The target was a DUF7674 family protein from Enterobacterales, and the site was a largely helical surface with both hydrophobic and charged side chains. The binder was a nanobody. All structures and outcomes here were computed, and none was measured.

Target sequence: MKNSTTNYIRVFTEKSEYIKNAVNICLEYWSPEEAPLILLFASIGKALANQFDELSDTERELLFQHVEDGMLSNDDDLATAVATGLVESIVNASNGNDELWRRIEKKLGSESQKHAIAWRNFGQ

Starting nanobody: QVQLVETGGGLVQPGGSLRLSCTASGFTIRPYFSTWYRQAPGKQRELVAVIFPPSGSTNYTDSVRGRFTISRDNTKNMVYLQMNSLKPEDTAVYYCNVSRVSSWGQGTQVTVSS

Predicted starting complex, target first:
């Protein structure tokens, strides 16, 4: 795994023990092999959605801006993992809970929101 | 410069086939979902097909399901629309879009006439 991707993930794991645990469970499951990047990022997205209401407003702003930064990354592998792993899993975890989805939607940045809405409406 | 260019349109008889191509430049398409839309004269632009990365799921508007196939080639940075069993009601200007791009290209005209 590239150092830039490791550093990207660390922002989530340093800010949330819940996300850190989800990442560690995924890594342990795949050990000694590398976890597929899309699946690792799906674990982060699921954890972020599941913890959403327990985050402070400041934490939500920081973490969701970090998602958006990943969507806009010039690193193709990272941007793909954020879009297809992280963002799609946020949508999947909010299925059946329209109230949660509406709150999450308001926190998604522009590129994250476009992907999430398209996935919710046409991709699942 | 970020750009999408549609090609492959033309005049075809009902029941015919066409393959549309969309060439992306200035960015890579791989992380982003891609769509084809169409606009007939006097009508609003409508969704035709969508494809999600990496080699992900597709969806279609009902009027083209089973006749049209969206695909893409990440190594060539291209999106395609294979159109089979064309009908006069498919006559429109066809536009591709990739979610990273906020602007529209000029599109490509498809005319299906008996």
């Amino acid at each position: 795994m590239k150092n830039s991707t490791t550093n990207y993930i660390r922002v989530f794991t340093e800010k949330s023990e819940y996300i850190k645990n989800a990442v560690n469970i995924c890594l342990e499951y795949w050990s000694p092999e590398e976890a597929p990047l899309i699946l690792l990022f799906a674990s982060i997205g699921k954890a972020l959605a599941n913890q959403f209401d327990e985050l402070s407003d400041t934490e939500r702003e920081l973490l969701f801006q970090h998602v958006e930064d990943g969507m806009l990354s010039n690193d193709d592998d990272l941007a793909t993992a954020v879009a297809t792993g992280l963002v799609e899993s946020i949508v999947n975890a909010s299925n059946g809970n329209d109230e949660l989805w509406r709150r999450i939607e308001k926190k998604l940045g522009s590129e994250s929101q476009k992907h999430a809405i398209a996935w919710r409406n046409f991709g699942q | 410069q970020v750009q999408l260019v549609e090609t492959g349109g033309g005049l075809v008889q009902p029941g015919g086939s066409l393959r549309l191509s969309c060439t992306a430049s200035g960015f890579t398409i791989r992380p982003y979902f891609s769509t084809w839309y169409r606009q007939a004269p006097g009508k609003q632009r409508e969704l035709v097909a969508v494809i999600f990365p990496p080699s992900g799921s597709t969806n279609y508007t009902d009027s083209v399901r089973g006749r049209f196939t969206i695909s893409r080639d990440n190594t060539k940075n291209m999106v395609y629309l294979q159109m089979n069993s064309l009908k006069p009601e498919d006559t429109a200007v066809y536009y591709c879009n990739v979610s990273r791009v906020s602007s529209w290209g000029q599109g490509t005209q498809v005319t299906v006439s008996s």

Numbering is sequential along each chain and follows no antibody scheme. At the start, the nanobody's first binding loop, CDR1, lay against the area around target D76 and reached across to H115. CDR2 covered target I38, T84 and the stretch from A118 to G123, while CDR3 met target K114.

Trial 1 made the change T28R in CDR1, where the threonine had rested against target D76 and hydrogen-bonded to it. The change was predicted to be advantageous and was kept. Arginine gave up the hydrogen bond but still lay against D76. A positive charge beside this acidic residue may have helped, although no salt bridge appeared.

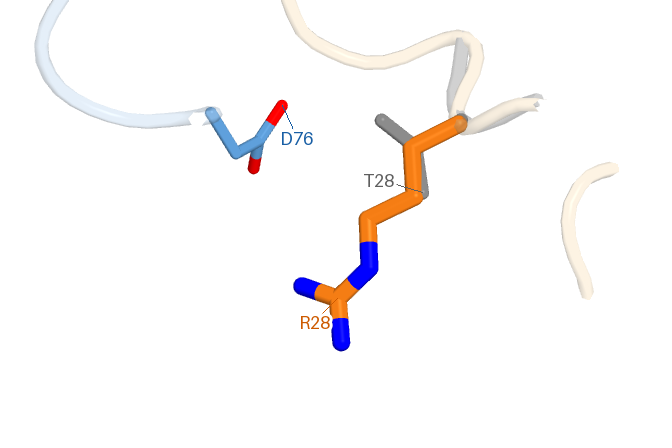
T28R beside target D76, with the old side chain in gray, the new one in orange and the target in blue. In every panel, a dashed line is a polar contact in that particular model; the text counts only contacts that most of the models share.

Trial 2 tried S99V in CDR3, where the serine's backbone had hydrogen-bonded to target K114. The result was a large predicted loss, so serine stayed. Valine packed against target E111 and K114, and binder Y32 gained contact with target M71, but the bond to K114 disappeared. A branched side chain may have shifted the backbone out of bonding position.

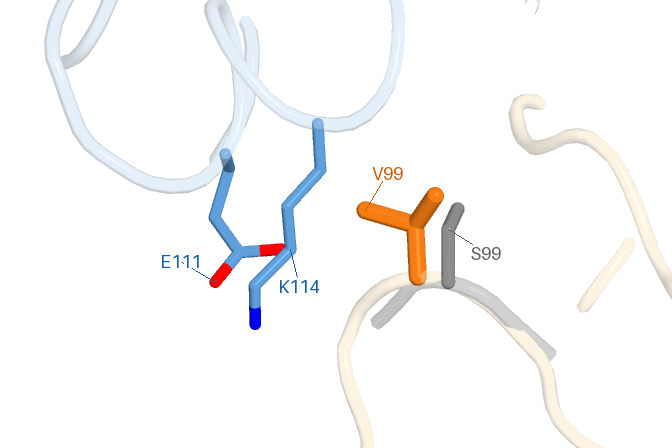
S99V with target E111 and K114.

In trial 3, S55Y replaced a CDR2 serine that had no consistent contact with the target. It was predicted to be tolerated, with no real gain, and was not carried forward. The tyrosine only grazed target I38, probably burying too little surface to matter.

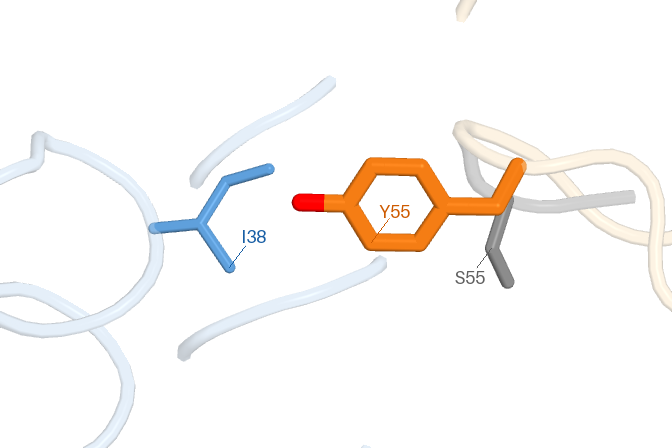
S55Y near target I38.

Trial 4 combined R30H/P54V. The CDR1 arginine had formed salt bridges with target D76 and D77, and the CDR2 proline had sat against target I38 and T84. The pair was computed to be favorable, and both changes were kept. Histidine lost the salt bridges and merely brushed target T80, while valine retained both of proline's partners. Valine may have fitted those nonpolar groups better or relaxed the loop, but neither change was tested alone.

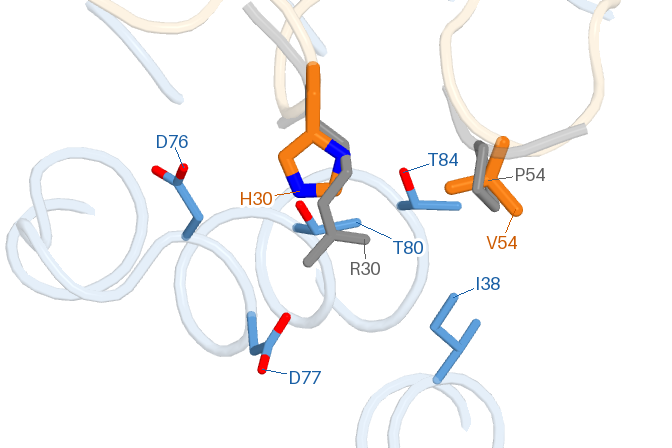
R30H/P54V with target I38, D76, D77, T80 and T84.

Trial 5 made S99K, again replacing the serine whose backbone bonded to target K114. This was predicted to be severely damaging and was dropped. The nanobody could not be placed reliably on the target. Repulsion from K114 was possible, but since uncharged valine also fared badly, a need for a small residue would better explain both results.

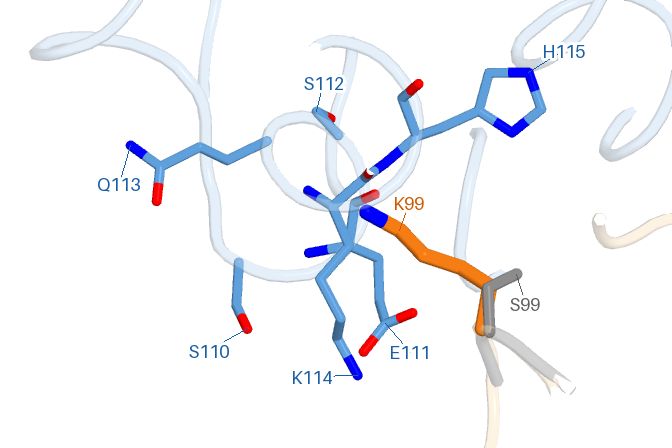
S99K laid onto the earlier design's pose, beside target residues S110 through H115.

Trial 6 tested F33R/N59T. The phenylalanine had packed against target K114, H115 and A118, and the asparagine had touched target F122 and hydrogen-bonded to its backbone. The pair was computed to be strongly unfavorable and was discarded. No dependable binding arrangement emerged. Arginine would have put a positive charge near K114, and threonine might have been too short for the backbone bond; either could have been responsible.

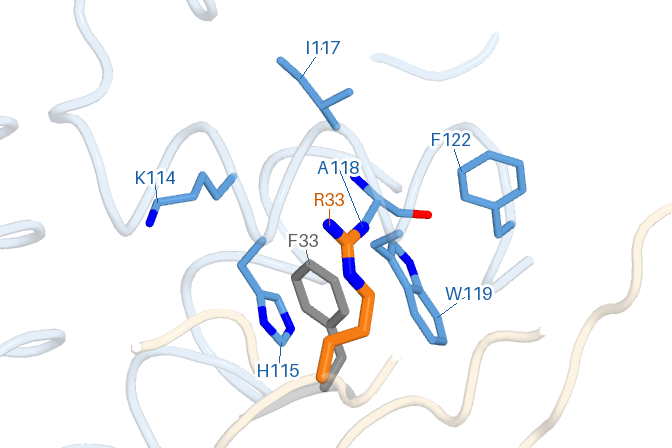
F33R superimposed on the earlier pose, with target K114, H115, I117, A118, W119 and F122.

Trial 7 introduced H30S/V54I, where histidine had lightly touched target T80 and valine had rested on target I38 and T84. A large predicted loss followed, leaving the best design so far unchanged. Serine only skimmed target D76 and T80, while isoleucine met T80 and T84 but left I38. The extra methyl group may have displaced CDR2, though losing the histidine ring could also have mattered.

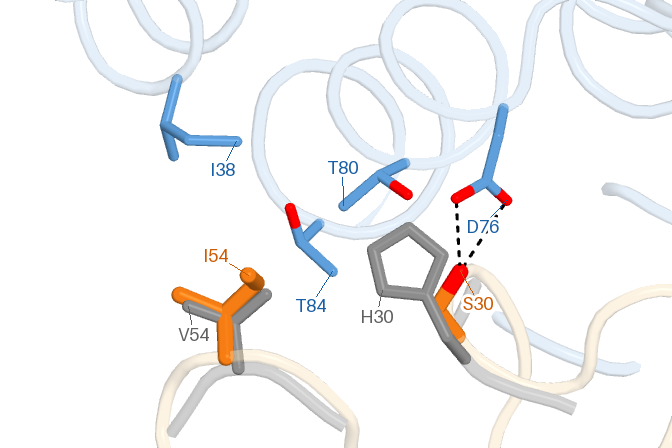
H30S/V54I with target I38, D76, T80 and T84.

Trial 8 made F52Y/S57T in CDR2. The phenylalanine had nestled among target A118, W119, F122 and G123, and the serine had hydrogen-bonded to the G123 backbone. The changes were predicted to be highly damaging and were not kept. The modelled complex was too uncertain to assign contacts. Burying a tyrosine hydroxyl in nonpolar surroundings was one plausible cost, but it could not be separated from the effect of threonine.

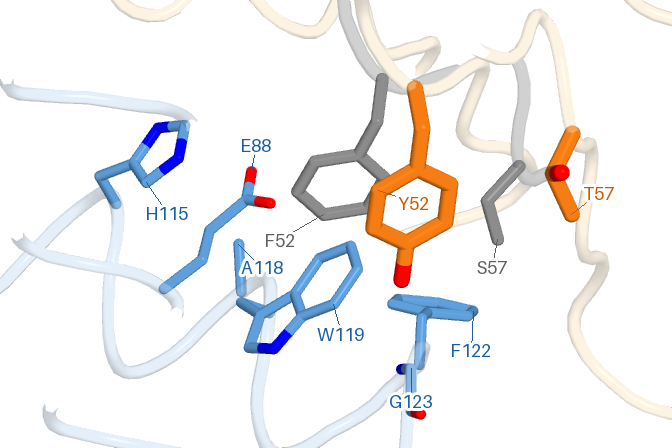
F52Y/S57T with target E88, H115, A118, W119, F122 and G123.

In trial 9, R28Q replaced the arginine lying against target D76. It was computed to be very unfavorable, so arginine remained. The nanobody no longer had a well-defined placement. With binder R30 already gone, removing another positive charge near the acidic patch may have been costly, especially for a flexible neutral side chain with no assured partner.

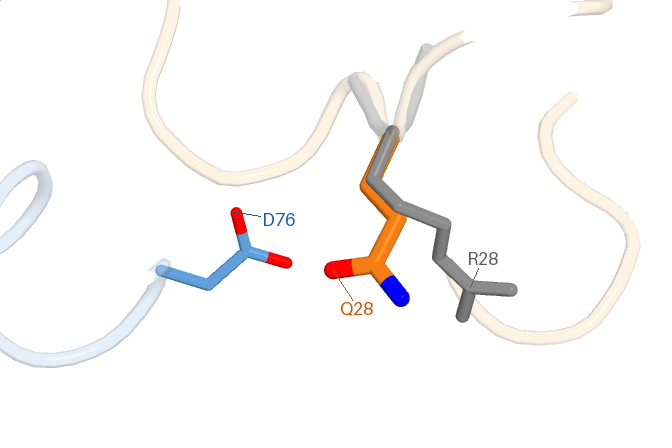
R28Q laid onto the earlier pose, next to target D76.

Trial 10 returned to S55Y, at a serine that by then faintly touched target W119. This time it gave a predicted gain and joined the best design so far. The tyrosine packed against target I38 and T84. The binder had acquired R30H/P54V since trial 3, and the neighboring valine may have let the ring settle onto the surface. The same change could thus have different effects in different backgrounds.

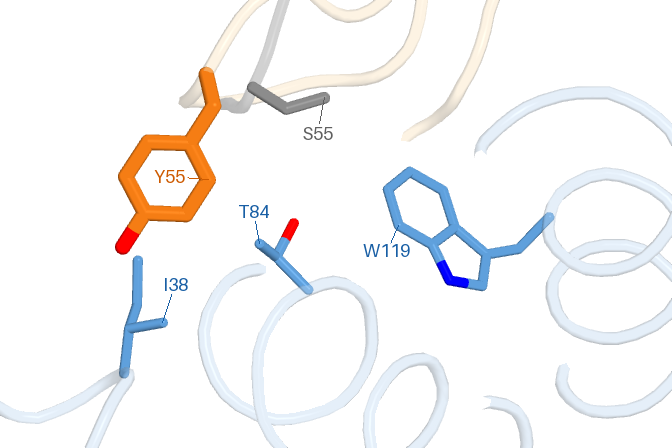
S55Y with target I38, T84 and W119.

Trial 11 repeated H30S/V54I with Y55 in place. Histidine now packed against target T80, and valine still contacted target I38 and T84. The pair was again predicted to be severely damaging and was set aside. Serine made only glancing contact with target D76 and T80, while isoleucine touched I38, T80 and T84. Losing I38 therefore could not explain both trials; crowding near T80 or removal of the histidine fitted better.

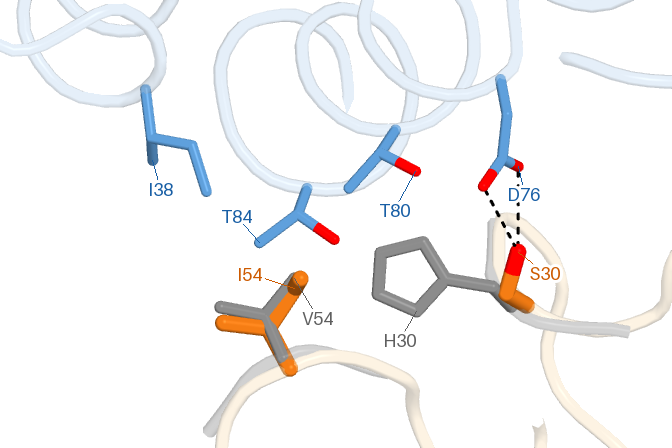
H30S/V54I beside target I38, D76, T80 and T84.

Trial 12 enlarged two CDR2 valines with V50F/V54L. The first had touched target F122, and the second target I38 and T84. The outcome was a large predicted loss, and both valines stayed. No trustworthy complex was obtained. Since both replacements were still hydrophobic, excess bulk at one or both positions was the likely problem.

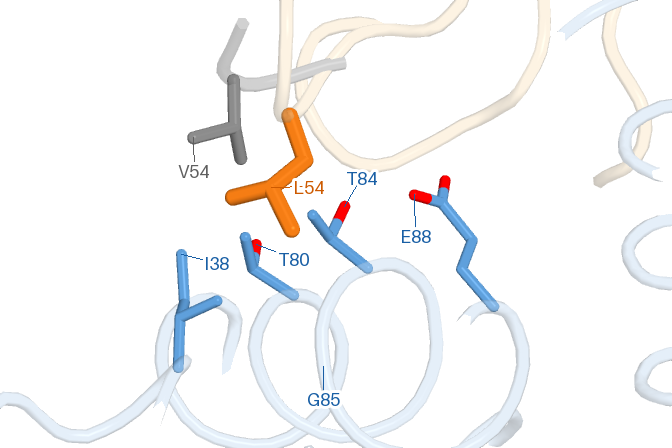
V54L superimposed on the earlier pose, with target I38, T80, T84, G85 and E88.

Trial 13 tried H30Y/F33I, where histidine had lain against target T80 and phenylalanine had spanned target K114, H115 and A118. This was computed to be strongly unfavorable and was dropped. Tyrosine preserved the T80 contact, but isoleucine reached only H115. That suggested the broad ring at position 33 was hard to replace, although tyrosine may have contributed to the loss.

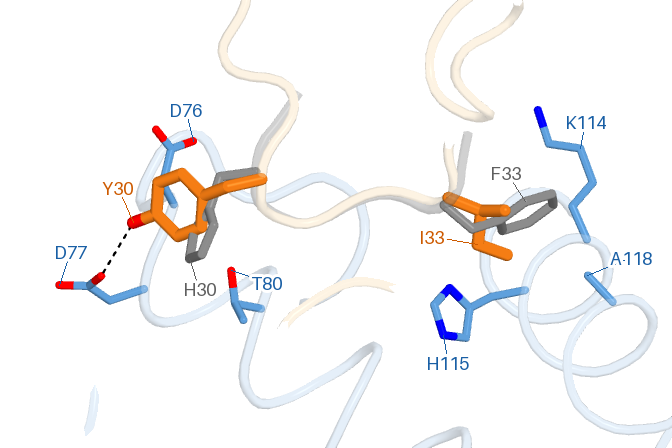
H30Y/F33I with target D76, D77, T80, K114, H115 and A118.

Trial 14 combined R28T/S57I. Arginine had rested against target D76, and serine had hydrogen-bonded to the backbone of target G123. The pair was predicted to be advantageous and was carried forward. The restored threonine regained its hydrogen bond to D76, isoleucine traded serine's bond for packing against target W119 and G123, and binder Y55 lost its contact with target I38. Covering the tryptophan with a nonpolar side chain may have supplied the gain, but this was not isolated. Threonine's direct bond might explain why it could stand in for arginine when glutamine could not.

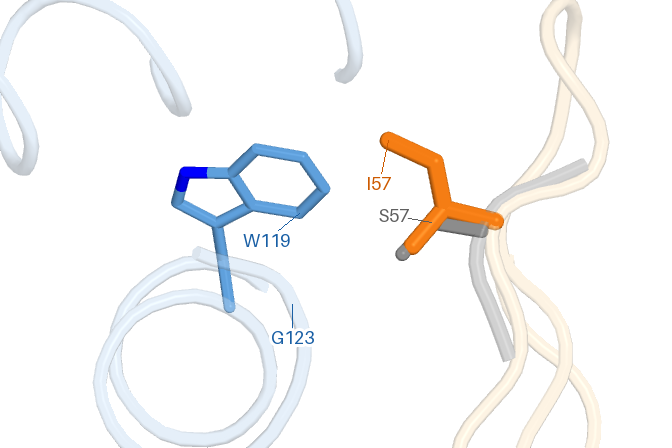
S57I with target W119 and G123.

Trial 15 made T28N/V54L, replacing the threonine bonded to target D76 and the valine on target I38 and T84. It brought a large predicted loss and was not kept. Asparagine hydrogen-bonded to D76 and packed against it, while leucine added target T80 to valine's partners. The contacts alone did not explain the loss, though a larger residue at position 54 had again reached T80, hinting at crowding.

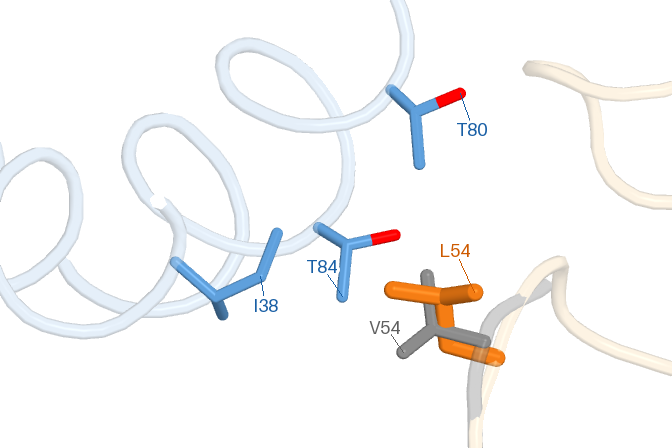
V54L with target I38, T80 and T84.

In trial 16, P31Y replaced a CDR1 proline seated against target D76, A79 and T80. It was predicted to be highly damaging, so proline stayed. Tyrosine hydrogen-bonded to D76 and touched D76 and T80, but not A79. Elsewhere, binder T28 and Y32 lost their hydrogen bonds to target D76 and M71, and binder R100 came away from target L72. The bulky ring probably pushed this side of the interface out of position.

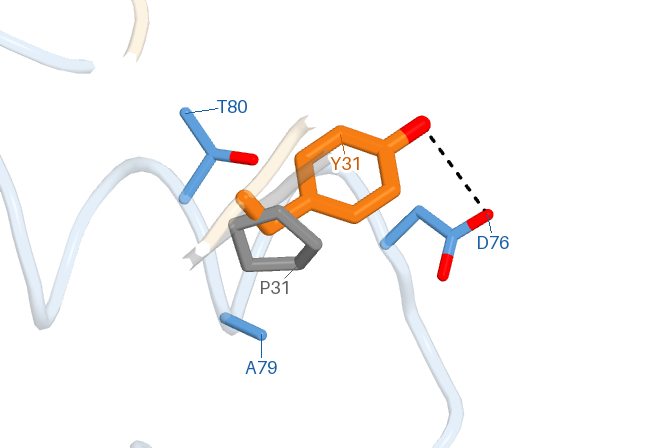
P31Y with target D76, A79 and T80.

Trial 17 tested P53N at a CDR2 proline that had started against target T84 and now lay against target H115. The change was computed to be very unfavorable and was discarded. Asparagine found no lasting partner, and although binder F52 gained contact with H115, binder R100 lost target L72. Proline's rigid ring may have been holding the loop in a shape that suited the wider interface.

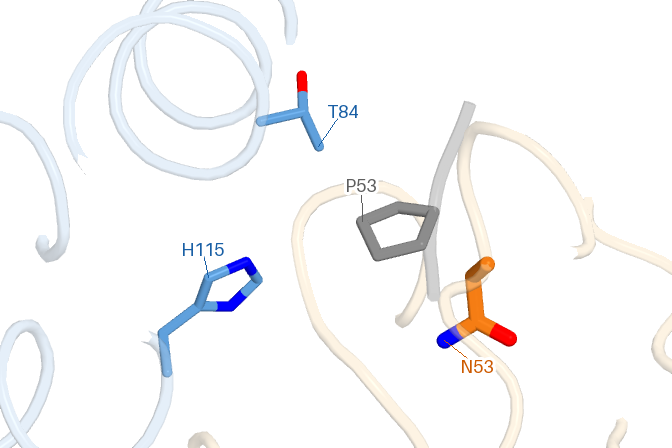
P53N with target T84 and H115.

The best design overall came from trial 14. It differed from the start by R30H/P54V/S55Y/S57I, showed a large predicted gain over it, and had a confidently modelled interface.

Final nanobody: QVQLVETGGGLVQPGGSLRLSCTASGFTIHPYFSTWYRQAPGKQRELVAVIFPVYGITNYTDSVRGRFTISRDNTKNMVYLQMNSLKPEDTAVYYCNVSRVSSWGQGTQVTVSS

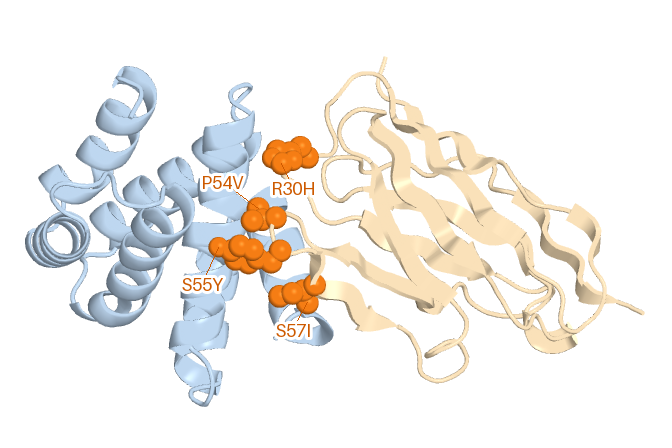
The whole final complex, with the target in pale blue, the binder in pale orange and the side chains that differ from the start as orange spheres.

Taken together, the predictions favored a closely fitted hydrophobic surface over the target's K114 to G123 stretch. On the binder, this meant phenylalanines at 33 and 52, aliphatic L47 and V50 against target F122, and isoleucine at 57 against target W119. Around that core, binder Y32 and N59 hydrogen-bonded to the target backbone at M71 and F122, a small serine at 99 bonded through its own backbone to target K114, and R100 lay against target L72. Beside target D76, position 28 suited arginine or a hydrogen-bonding threonine, and salt bridges from position 30 were dispensable. Prolines were favored at binder positions 31 and 53, as was a compact valine at 54 against target I38 and T84. Tyrosine at 55 helped in only one of two backgrounds, and neither it nor H30 was a firm contact in the final model.

The clearest changes to avoid, according to the predictions, were larger residues at binder position 99, tyrosine at 31, asparagine at 53 and glutamine at 28. Replacing F33 or F52 and enlarging V50 or V54 also accompanied large predicted losses, though always alongside a second change. Added contacts tended not to help when they came at the expense of the bonds and close fit that appeared to hold the loops in place.